# Minibinder variants against a haloacid dehalogenase-like hydrolase

The target is a haloacid dehalogenase-like family hydrolase from Pseudomonadaceae.

Target sequence: MSHVQAAIFDAFGTVIRIENARHPFRQLLKLGIAQGRRPKPDDASMLMRHPWGLAQAADHFGIDVTPAELARIQAELDAEVASIQPFADALACIEALRARGLKVAVCSNLAQPYGAAIERIFPGLESYGFSYEIGTLKPDRRIYEAVLTELAVDACKVWMIGDSQRCDRDGPIALGIKGHYLKRTGAGSPSDFRDLMAFKHSVFESRSP

Starting binder sequence: MTLEEFLKEIPEMSGLDLYFLLMQLEMYVFGDEDGEKIVKKLKELAKKGDDEEFKKEIKKFEKHVKER

Predicted complex (target, then binder):
Amino acid sequence: MSHVQAAIFDAFGTVIRIENARHPFRQLLKLGIAQGRRPKPDDASMLMRHPWGLAQAADHFGIDVTPAELARIQAELDAEVASIQPFADALACIEALRARGLKVAVCSNLAQPYGAAIERIFPGLESYGFSYEIGTLKPDRRIYEAVLTELAVDACKVWMIGDSQRCDRDGPIALGIKGHYLKRTGAGSPSDFRDLMAFKHSVFESRSP
Amino acid sequence: MTLEEFLKEIPEMSGLDLYFLLMQLEMYVFGDEDGEKIVKKLKELAKKGDDEEFKKEIKKFEKHVKER
Repeated sequence: MSHVQAAIFDAFGTVIRIENARHPFRQLLKLGIAQGRRPKPDDASMLMRHPWGLAQAADHFGIDVTPAELARIQAELDAEVASIQPFADALACIEALRARGLKVAVCSNLAQPYGAAIERIFPGLESYGFSYEIGTLKPDRRIYEAVLTELAVDACKVWMIGDSQRCDRDGPIALGIKGHYLKRTGAGSPSDFRDLMAFKHSVFESRSP
Repeated sequence: MTLEEFLKEIPEMSGLDLYFLLMQLEMYVFGDEDGEKIVKKLKELAKKGDDEEFKKEIKKFEKHVKER
């Protein structure tokens, strides 16, 4: 039986977007370069696996920041986070799913300062699977397992959608979640969703007798 | 993780992952004008959703870094 009871959404590029990118962590890493720190391939994953704001990231990367430098970059981070907006179809989709009794979750690879924007825009969801809280990234099975636990729904009754084939389609499929790929721009395949209204309609069709 | 391993993962990424990882590439080539132009193009292609051209540009980035 595949009667869907819950939907998991990727965040950035799927339900929200940054409207005014200010690149605060880039600015922090530039300070590190000026101090002799060589950028590392795992810098981004470290930022997303730990509950670090700017000061904590600087400390753990060994980057010295003056109070003035920290305040300046923090203002850039605050402006970037403040610019986060939902997609209109995401608001409509989530509202419609919840009105039909489906549980809804977000599962997101992100740094800690961005999490509050998701909770502000989509309050009261059944789960917020944030990588910086769980300590691992999609497509590691542990992030999906944490979300499934909070949803309290069998994986086979859960659909997921996001704009990463690896993280939002293939990773969930490995756990028995019905994963889907959202391709909002550019050329896609016939099996891809182009927007969340199409996803919503597909969910509702799957529930029809 | 080696640069080659890192670059193979990038074409499969999106969202904030990609936003942060393109930042990492940019920092890797900081001060390298030609490398910075390649990263700027990668950002443009990502916004367009042009996966085929994005993959080609990633290979161009890899070749550039290996040859400098």

Every structure and every effect on binding described here is computed rather than measured.

## 1. Position 21

L to A at position 21 gives a far better predicted binder, which becomes the working design. In helix 2, leucine only grazes target A44, and alanine makes no stable contact. Nearby, binder Q24 gains a hydrogen bond to the target's K40 backbone and binder Y28 settles against target P39 and P41, although a few other contacts lapse. The smaller side chain may let the helix seat better.

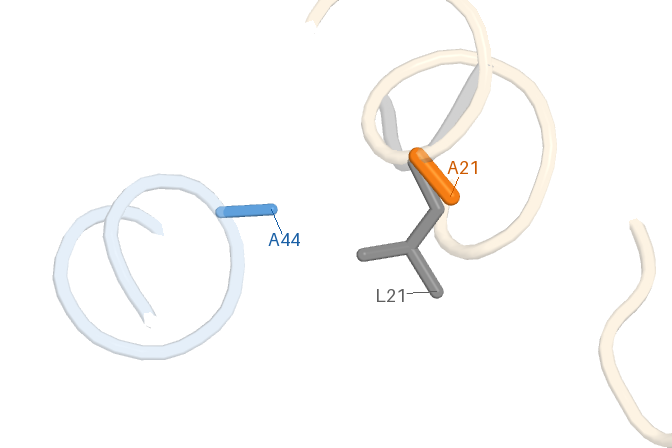
L to A at position 21 beside target A44, with the old side chain gray, the new one orange and the target blue. These views use one predicted model apiece and draw its polar contacts as dashes; a bond that most other predictions lack is treated as absent in the text.

## 2. Positions 15 and 30

G to S at position 15 with F to Y at position 30 is strongly disfavored by the calculation. Both sit in loops. Serine adds contact with target F12 and a hydrogen bond to D163, while tyrosine keeps phenylalanine's target partners, K30 and I33. Binder Y28 leaves target P39, but the contacts do not explain so large a drop.

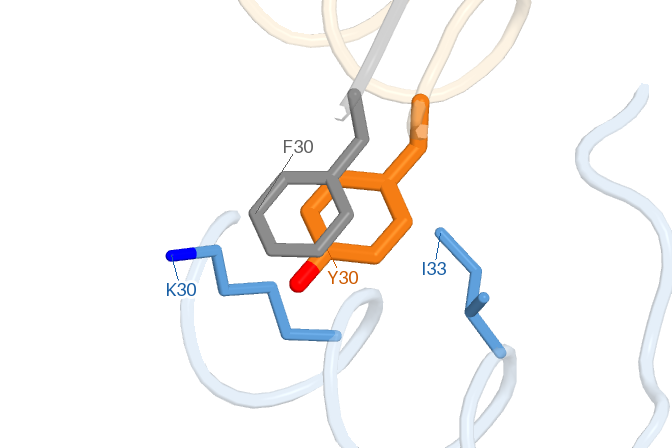
F to Y at position 30, with target K30 and I33.

## 3. Position 48

K to R at position 48 leaves predicted binding about the same and is not kept. This helix 3 residue bonds to target G186 backbone to backbone, an interaction that either side chain allows.

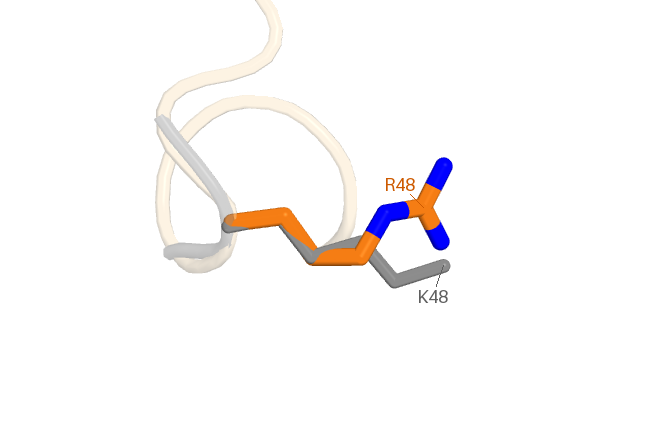
K to R at position 48, with no target residue near enough to draw.

## 4. Positions 17, 19 and 48

The mutant with D to P at position 17, Y to L at position 19 and K to Y at position 48 badly underperforms in silico. Proline loses the hydrogen bond to target N109. In helix 2, tyrosine 19 lies against target I18, A21, H23 and E80 and hydrogen bonds to the last two, whereas leucine only touches H23. Position 48 also loses target G186. The missing polar contacts are a plausible cause, though no edit is isolated.

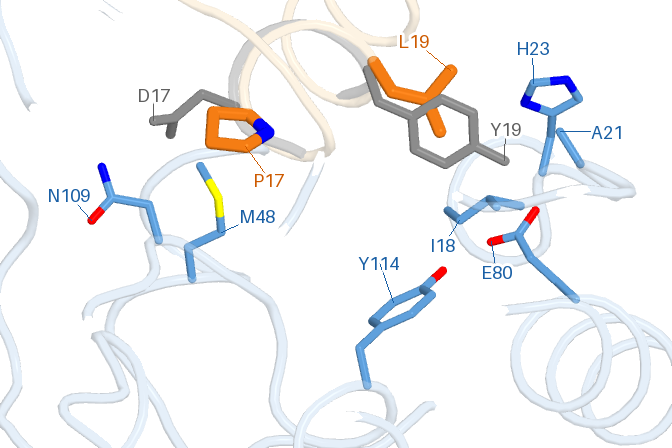
Y to L at position 19 and D to P at position 17, with target H23, M48, E80 and N109.

## 5. Positions 15, 24 and 30

Together, G to Y at position 15, Q to Y at position 24 and F to M at position 30 are predicted to diminish binding sharply. Tyrosine 15 gains target F12, G13 and I18, but binder S14 loses target D163. At position 24, hydrogen bonds to the target backbone give way to packing along P39 to P41. Methionine 30 merely brushes target K30. The added bulk may shift the binder out of position.

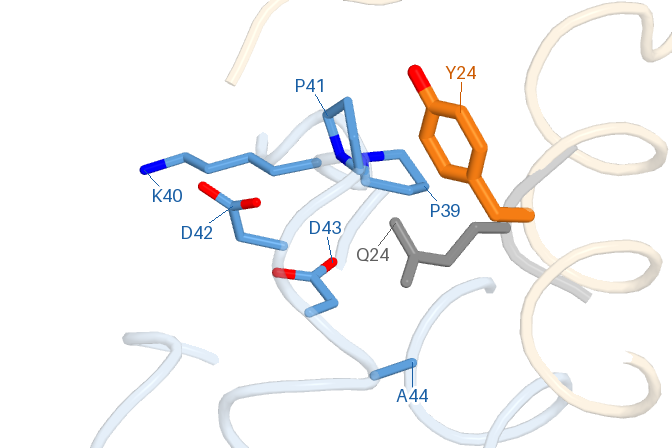
Q to Y at position 24, with target P39 through A44.

## 6. Position 20

F to D at position 20 makes a far poorer predicted binder. Phenylalanine projects from helix 2 into a target pocket formed by F25, A44, L47, M48, A111 and Y114. The mutant cannot be placed reliably on the target, probably because a short, charged side chain neither fills this hydrophobic pocket nor tolerates burial.

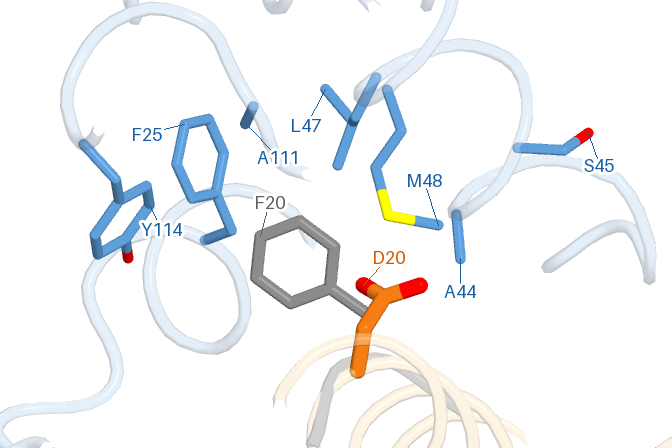
F to D at position 20, overlaid on the earlier design's pose, with target F25, L47, M48 and Y114.

## 7. Positions 19, 27 and 58

The combination of Y to D at position 19, M to L at position 27 and I to V at position 58 is disfavored by the calculation. Aspartate keeps none of tyrosine's contacts, the likeliest cause. Leucine retains target L29, K30, I33 and P39 while losing R26. Position 58, in helix 4, has no lasting target contact either way.

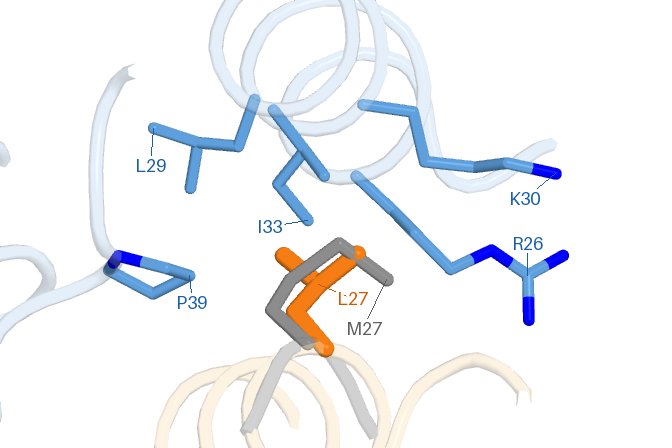
M to L at position 27, with target R26, L29, K30, I33 and P39.

## 8. Positions 12, 19 and 28

E to K at position 12, Y to E at position 19 and Y to F at position 28 yield a much poorer predicted binder. Position 12 keeps its contacts with target S164 and R166, while position 28 loses target P39 and P41. Glutamate 19 still hydrogen bonds to target H23, but lacks the ring's packing and brings a negative charge near target E80, which probably repels it.

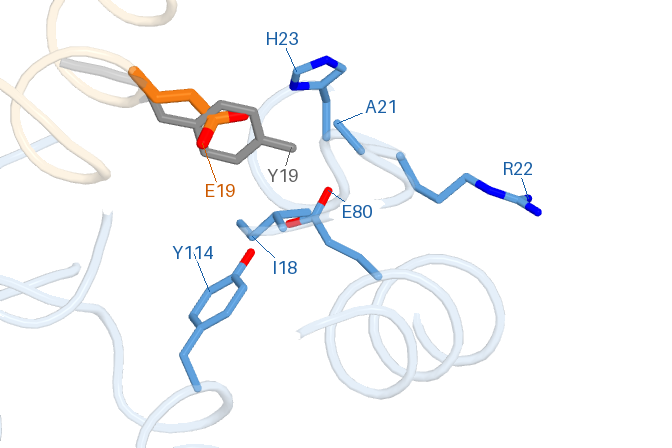
Y to E at position 19, with target I18, A21, H23 and E80.

## 9. Position 27

M to F at position 27 underperforms in silico. The ring keeps methionine's target partners except K30, but binder F20 loses target L47 and Y114. A rigid, bulkier residue here may tilt helix 2 and loosen its fit in the hydrophobic pocket.

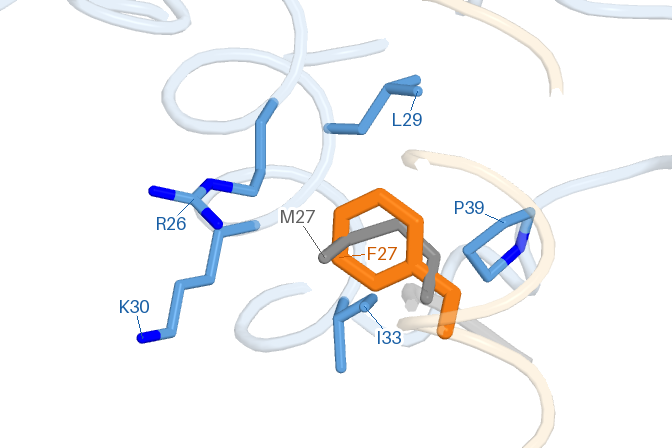
M to F at position 27, with target R26, L29, K30, I33 and P39.

## 10. Positions 17 and 51

D to E at position 17 with D to W at position 51 is predicted to boost binding, and both edits enter the working design. Glutamate stays against target M48 and, in this model, exchanges a hydrogen bond to N109 for a salt bridge with R166. In helix 4, tryptophan gives up a salt bridge with target K183 and finds no steady partner. Glutamate's longer reach might help, but this pair does not separate the two effects.

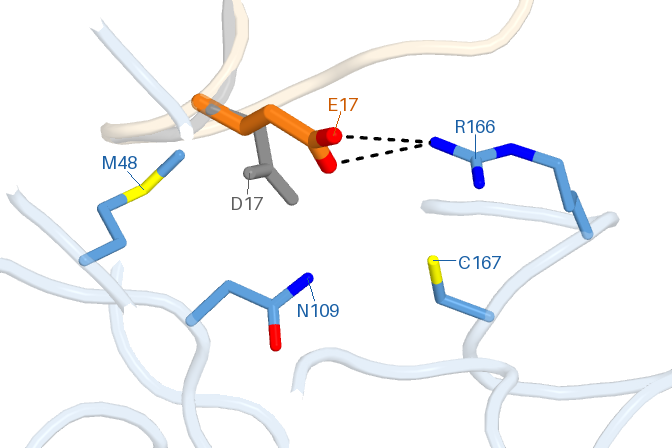
D to E at position 17, with target M48, N109 and R166.

## 11. Position 19

Y to K at position 19 produces a poorer predicted binder. Lysine forms a salt bridge with target E80 but loses I18, A21 and H23. Complementary charge apparently cannot replace tyrosine's combination of ring packing and hydrogen bonds.

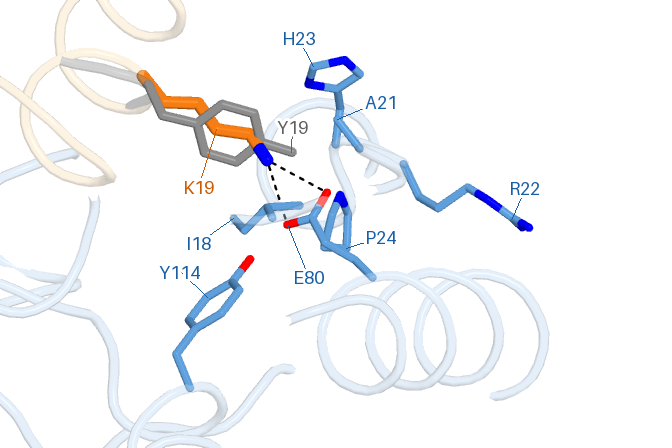
Y to K at position 19, with target I18, A21, H23 and E80.

## 12. Positions 12 and 20

The mutant carrying E to D at position 12 and F to W at position 20 is heavily disfavored by the calculation. Position 12 keeps its partners, and tryptophan touches the same pocket residues as phenylalanine, plus target Y114. Binder Q24 loses target D43 and binder Y28 loses target P39. The larger ring may crowd the pocket, though the contacts alone explain little.

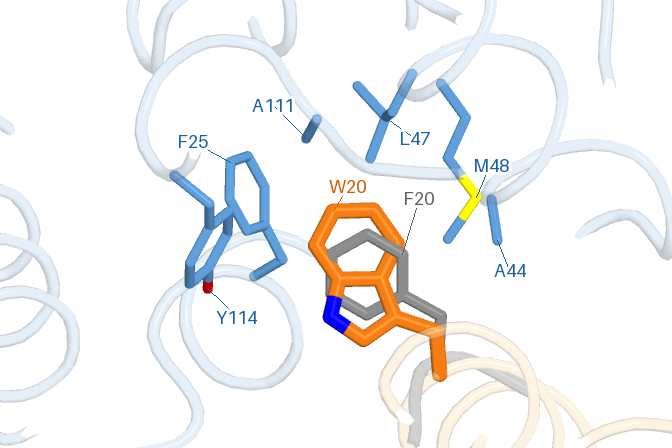
F to W at position 20, with target F25, L47, M48 and Y114.

## 13. Positions 24, 27 and 28

With Q to I at position 24, M to L at position 27 and Y to F at position 28, the mutant outperforms in silico and becomes the working design. Isoleucine gives up glutamine's hydrogen bonds to the target backbone and makes only glancing contact. Leucine keeps all of methionine's partners. Phenylalanine covers target P39, K40 and P41, where tyrosine reaches only P39. Nonpolar side chains may suit this proline-rich loop, but the gain belongs to the edits as a set.

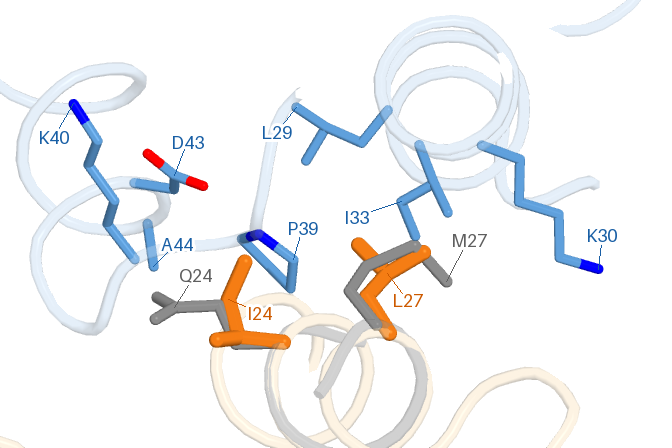
M to L at position 27 and Q to I at position 24, with target L29, I33, P39, K40 and A44.

## 14. Positions 16 and 27

L to Q at position 16 with L to I at position 27 is about neutral in the calculation, and neither is kept. Glutamine preserves packing against target F12, L110 and Y114 and adds a hydrogen bond to the A111 backbone. Isoleucine loses target R26. Gains and losses may cancel, or both edits may simply be tolerated.

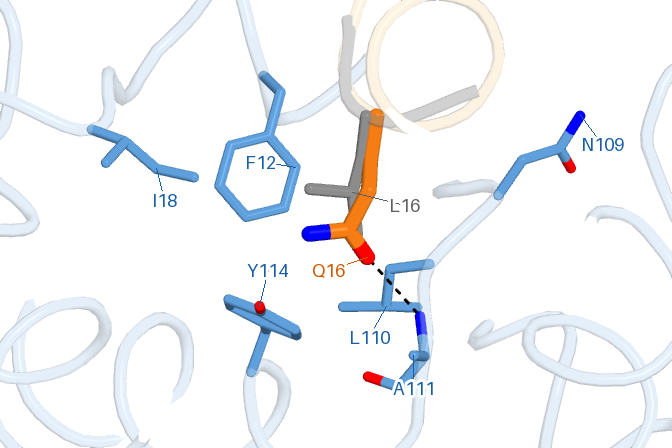
L to Q at position 16, with target F12, L110, A111 and Y114.

## 15. Position 17

E to D at position 17 makes little difference to predicted binding, so glutamate stays. Both residues touch target M48 and here hydrogen bond to N109. Aspartate adds packing against N109 but loses the salt bridge with target R166. That bridge thus seems dispensable, which cautions against crediting it for the gain in mutant 10.

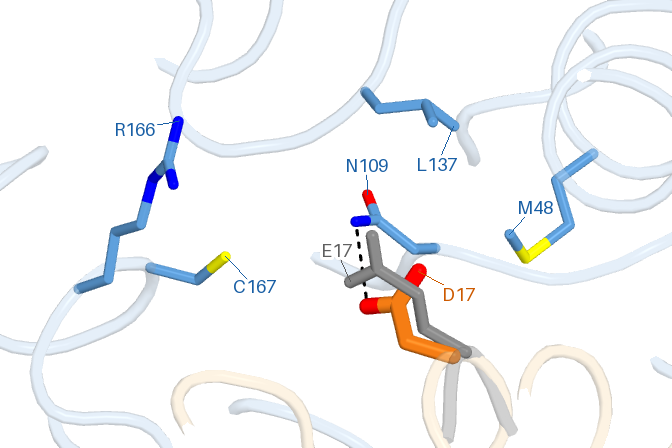
E to D at position 17, with target M48, N109 and R166.

## 16. Positions 23, 28 and 30

M to L at position 23, F to Y at position 28 and F to Y at position 30 are together predicted to diminish binding. Leucine keeps target R26 but loses F25 and L29. Tyrosine 28 only skims target P39, and tyrosine 30 loses target I33. Packing thins at all three sites, so any of them could contribute.

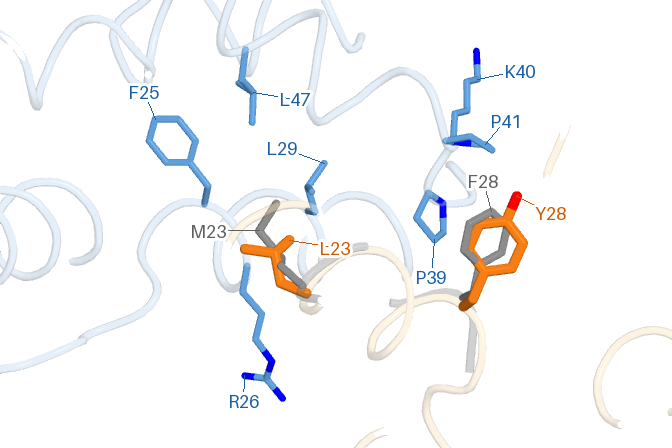
M to L at position 23 and F to Y at position 28, with target F25, R26, L29, P39 and P41.

## 17. Positions 6, 14 and 19

F to P at position 6, S to N at position 14 and Y to H at position 19 give a far poorer predicted binder. Proline loses most of the contact with target P41 and may distort helix 1. Asparagine adds hydrogen bonds, including one to target D168. Histidine retains only a hydrogen bond to target H23. The losses at positions 6 and 19 may outweigh any benefit at 14.

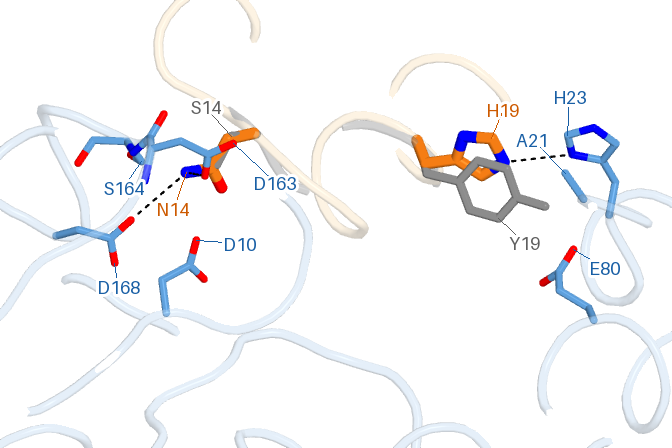
Y to H at position 19 and S to N at position 14, with target H23, E80, D163 and D168.

## 18. Positions 17, 26 and 27

The mutant combining E to V at position 17, E to W at position 26 and L to F at position 27 severely underperforms in silico. No dependable complex is predicted, so its contacts are unknown. The edits remove the glutamates that pair with target R166 and R26, and introduce the ring disfavored in mutant 9. These costs may add up.

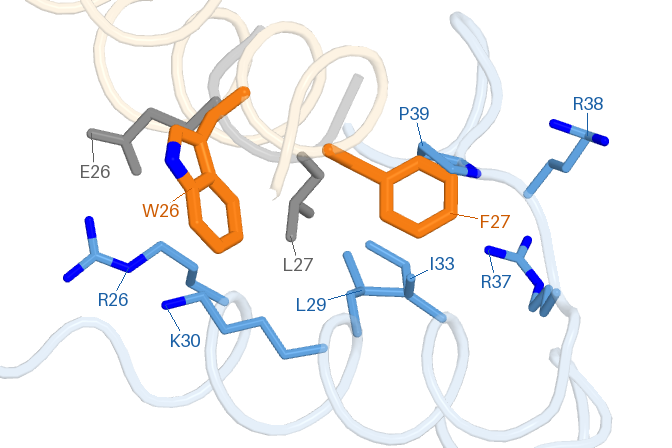
L to F at position 27 and E to W at position 26, overlaid on the earlier design's pose, with target R26, K30, I33 and P39.

## The final design

The best design is mutant 13, a far better predicted binder than the start, with a confidently modelled interface. It carries E17, A21, I24, L27, F28 and W51.

Final binder sequence: MTLEEFLKEIPEMSGLELYFALMILELFVFGDEDGEKIVKKLKELAKKGDWEEFKKEIKKFEKHVKER

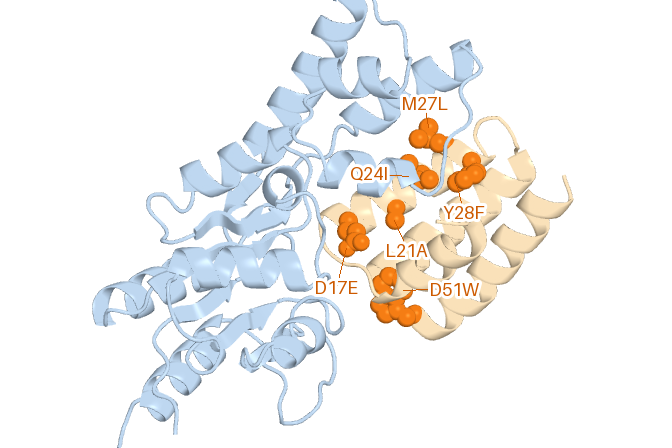
The final complex, with the target pale blue, the binder pale orange and side chains that differ from the start as orange spheres.

## What this target wants from a binder

The predictions favor an interface built on helix 2, with binder F20 in the hydrophobic pocket around target F25, L47 and M48, and binder Y19 packed and hydrogen bonded against target H23 and E80. Every mutant that replaces either fares worse, though most carry other edits too.

Further along, they favor a small residue at 21, methionine at 23 and the nonpolar set I24, L27 and F28 near the target's P39 to P41 loop, followed by binder F30 against target K30 and I33. Binder S14 and E26 supply polar contacts to target D163 and R26, respectively. Position 17 accepts either acidic residue, and W51 has no evident role at the interface.

The calculations argue most directly against leucine at 21, aspartate at 20, charge at 19 and phenylalanine at 27. Tryptophan at 20, tyrosine at 30, helix prolines and replacements for binder G15 are also suspect, but appear only in combinations. Extra contacts alone do not ensure better predicted binding.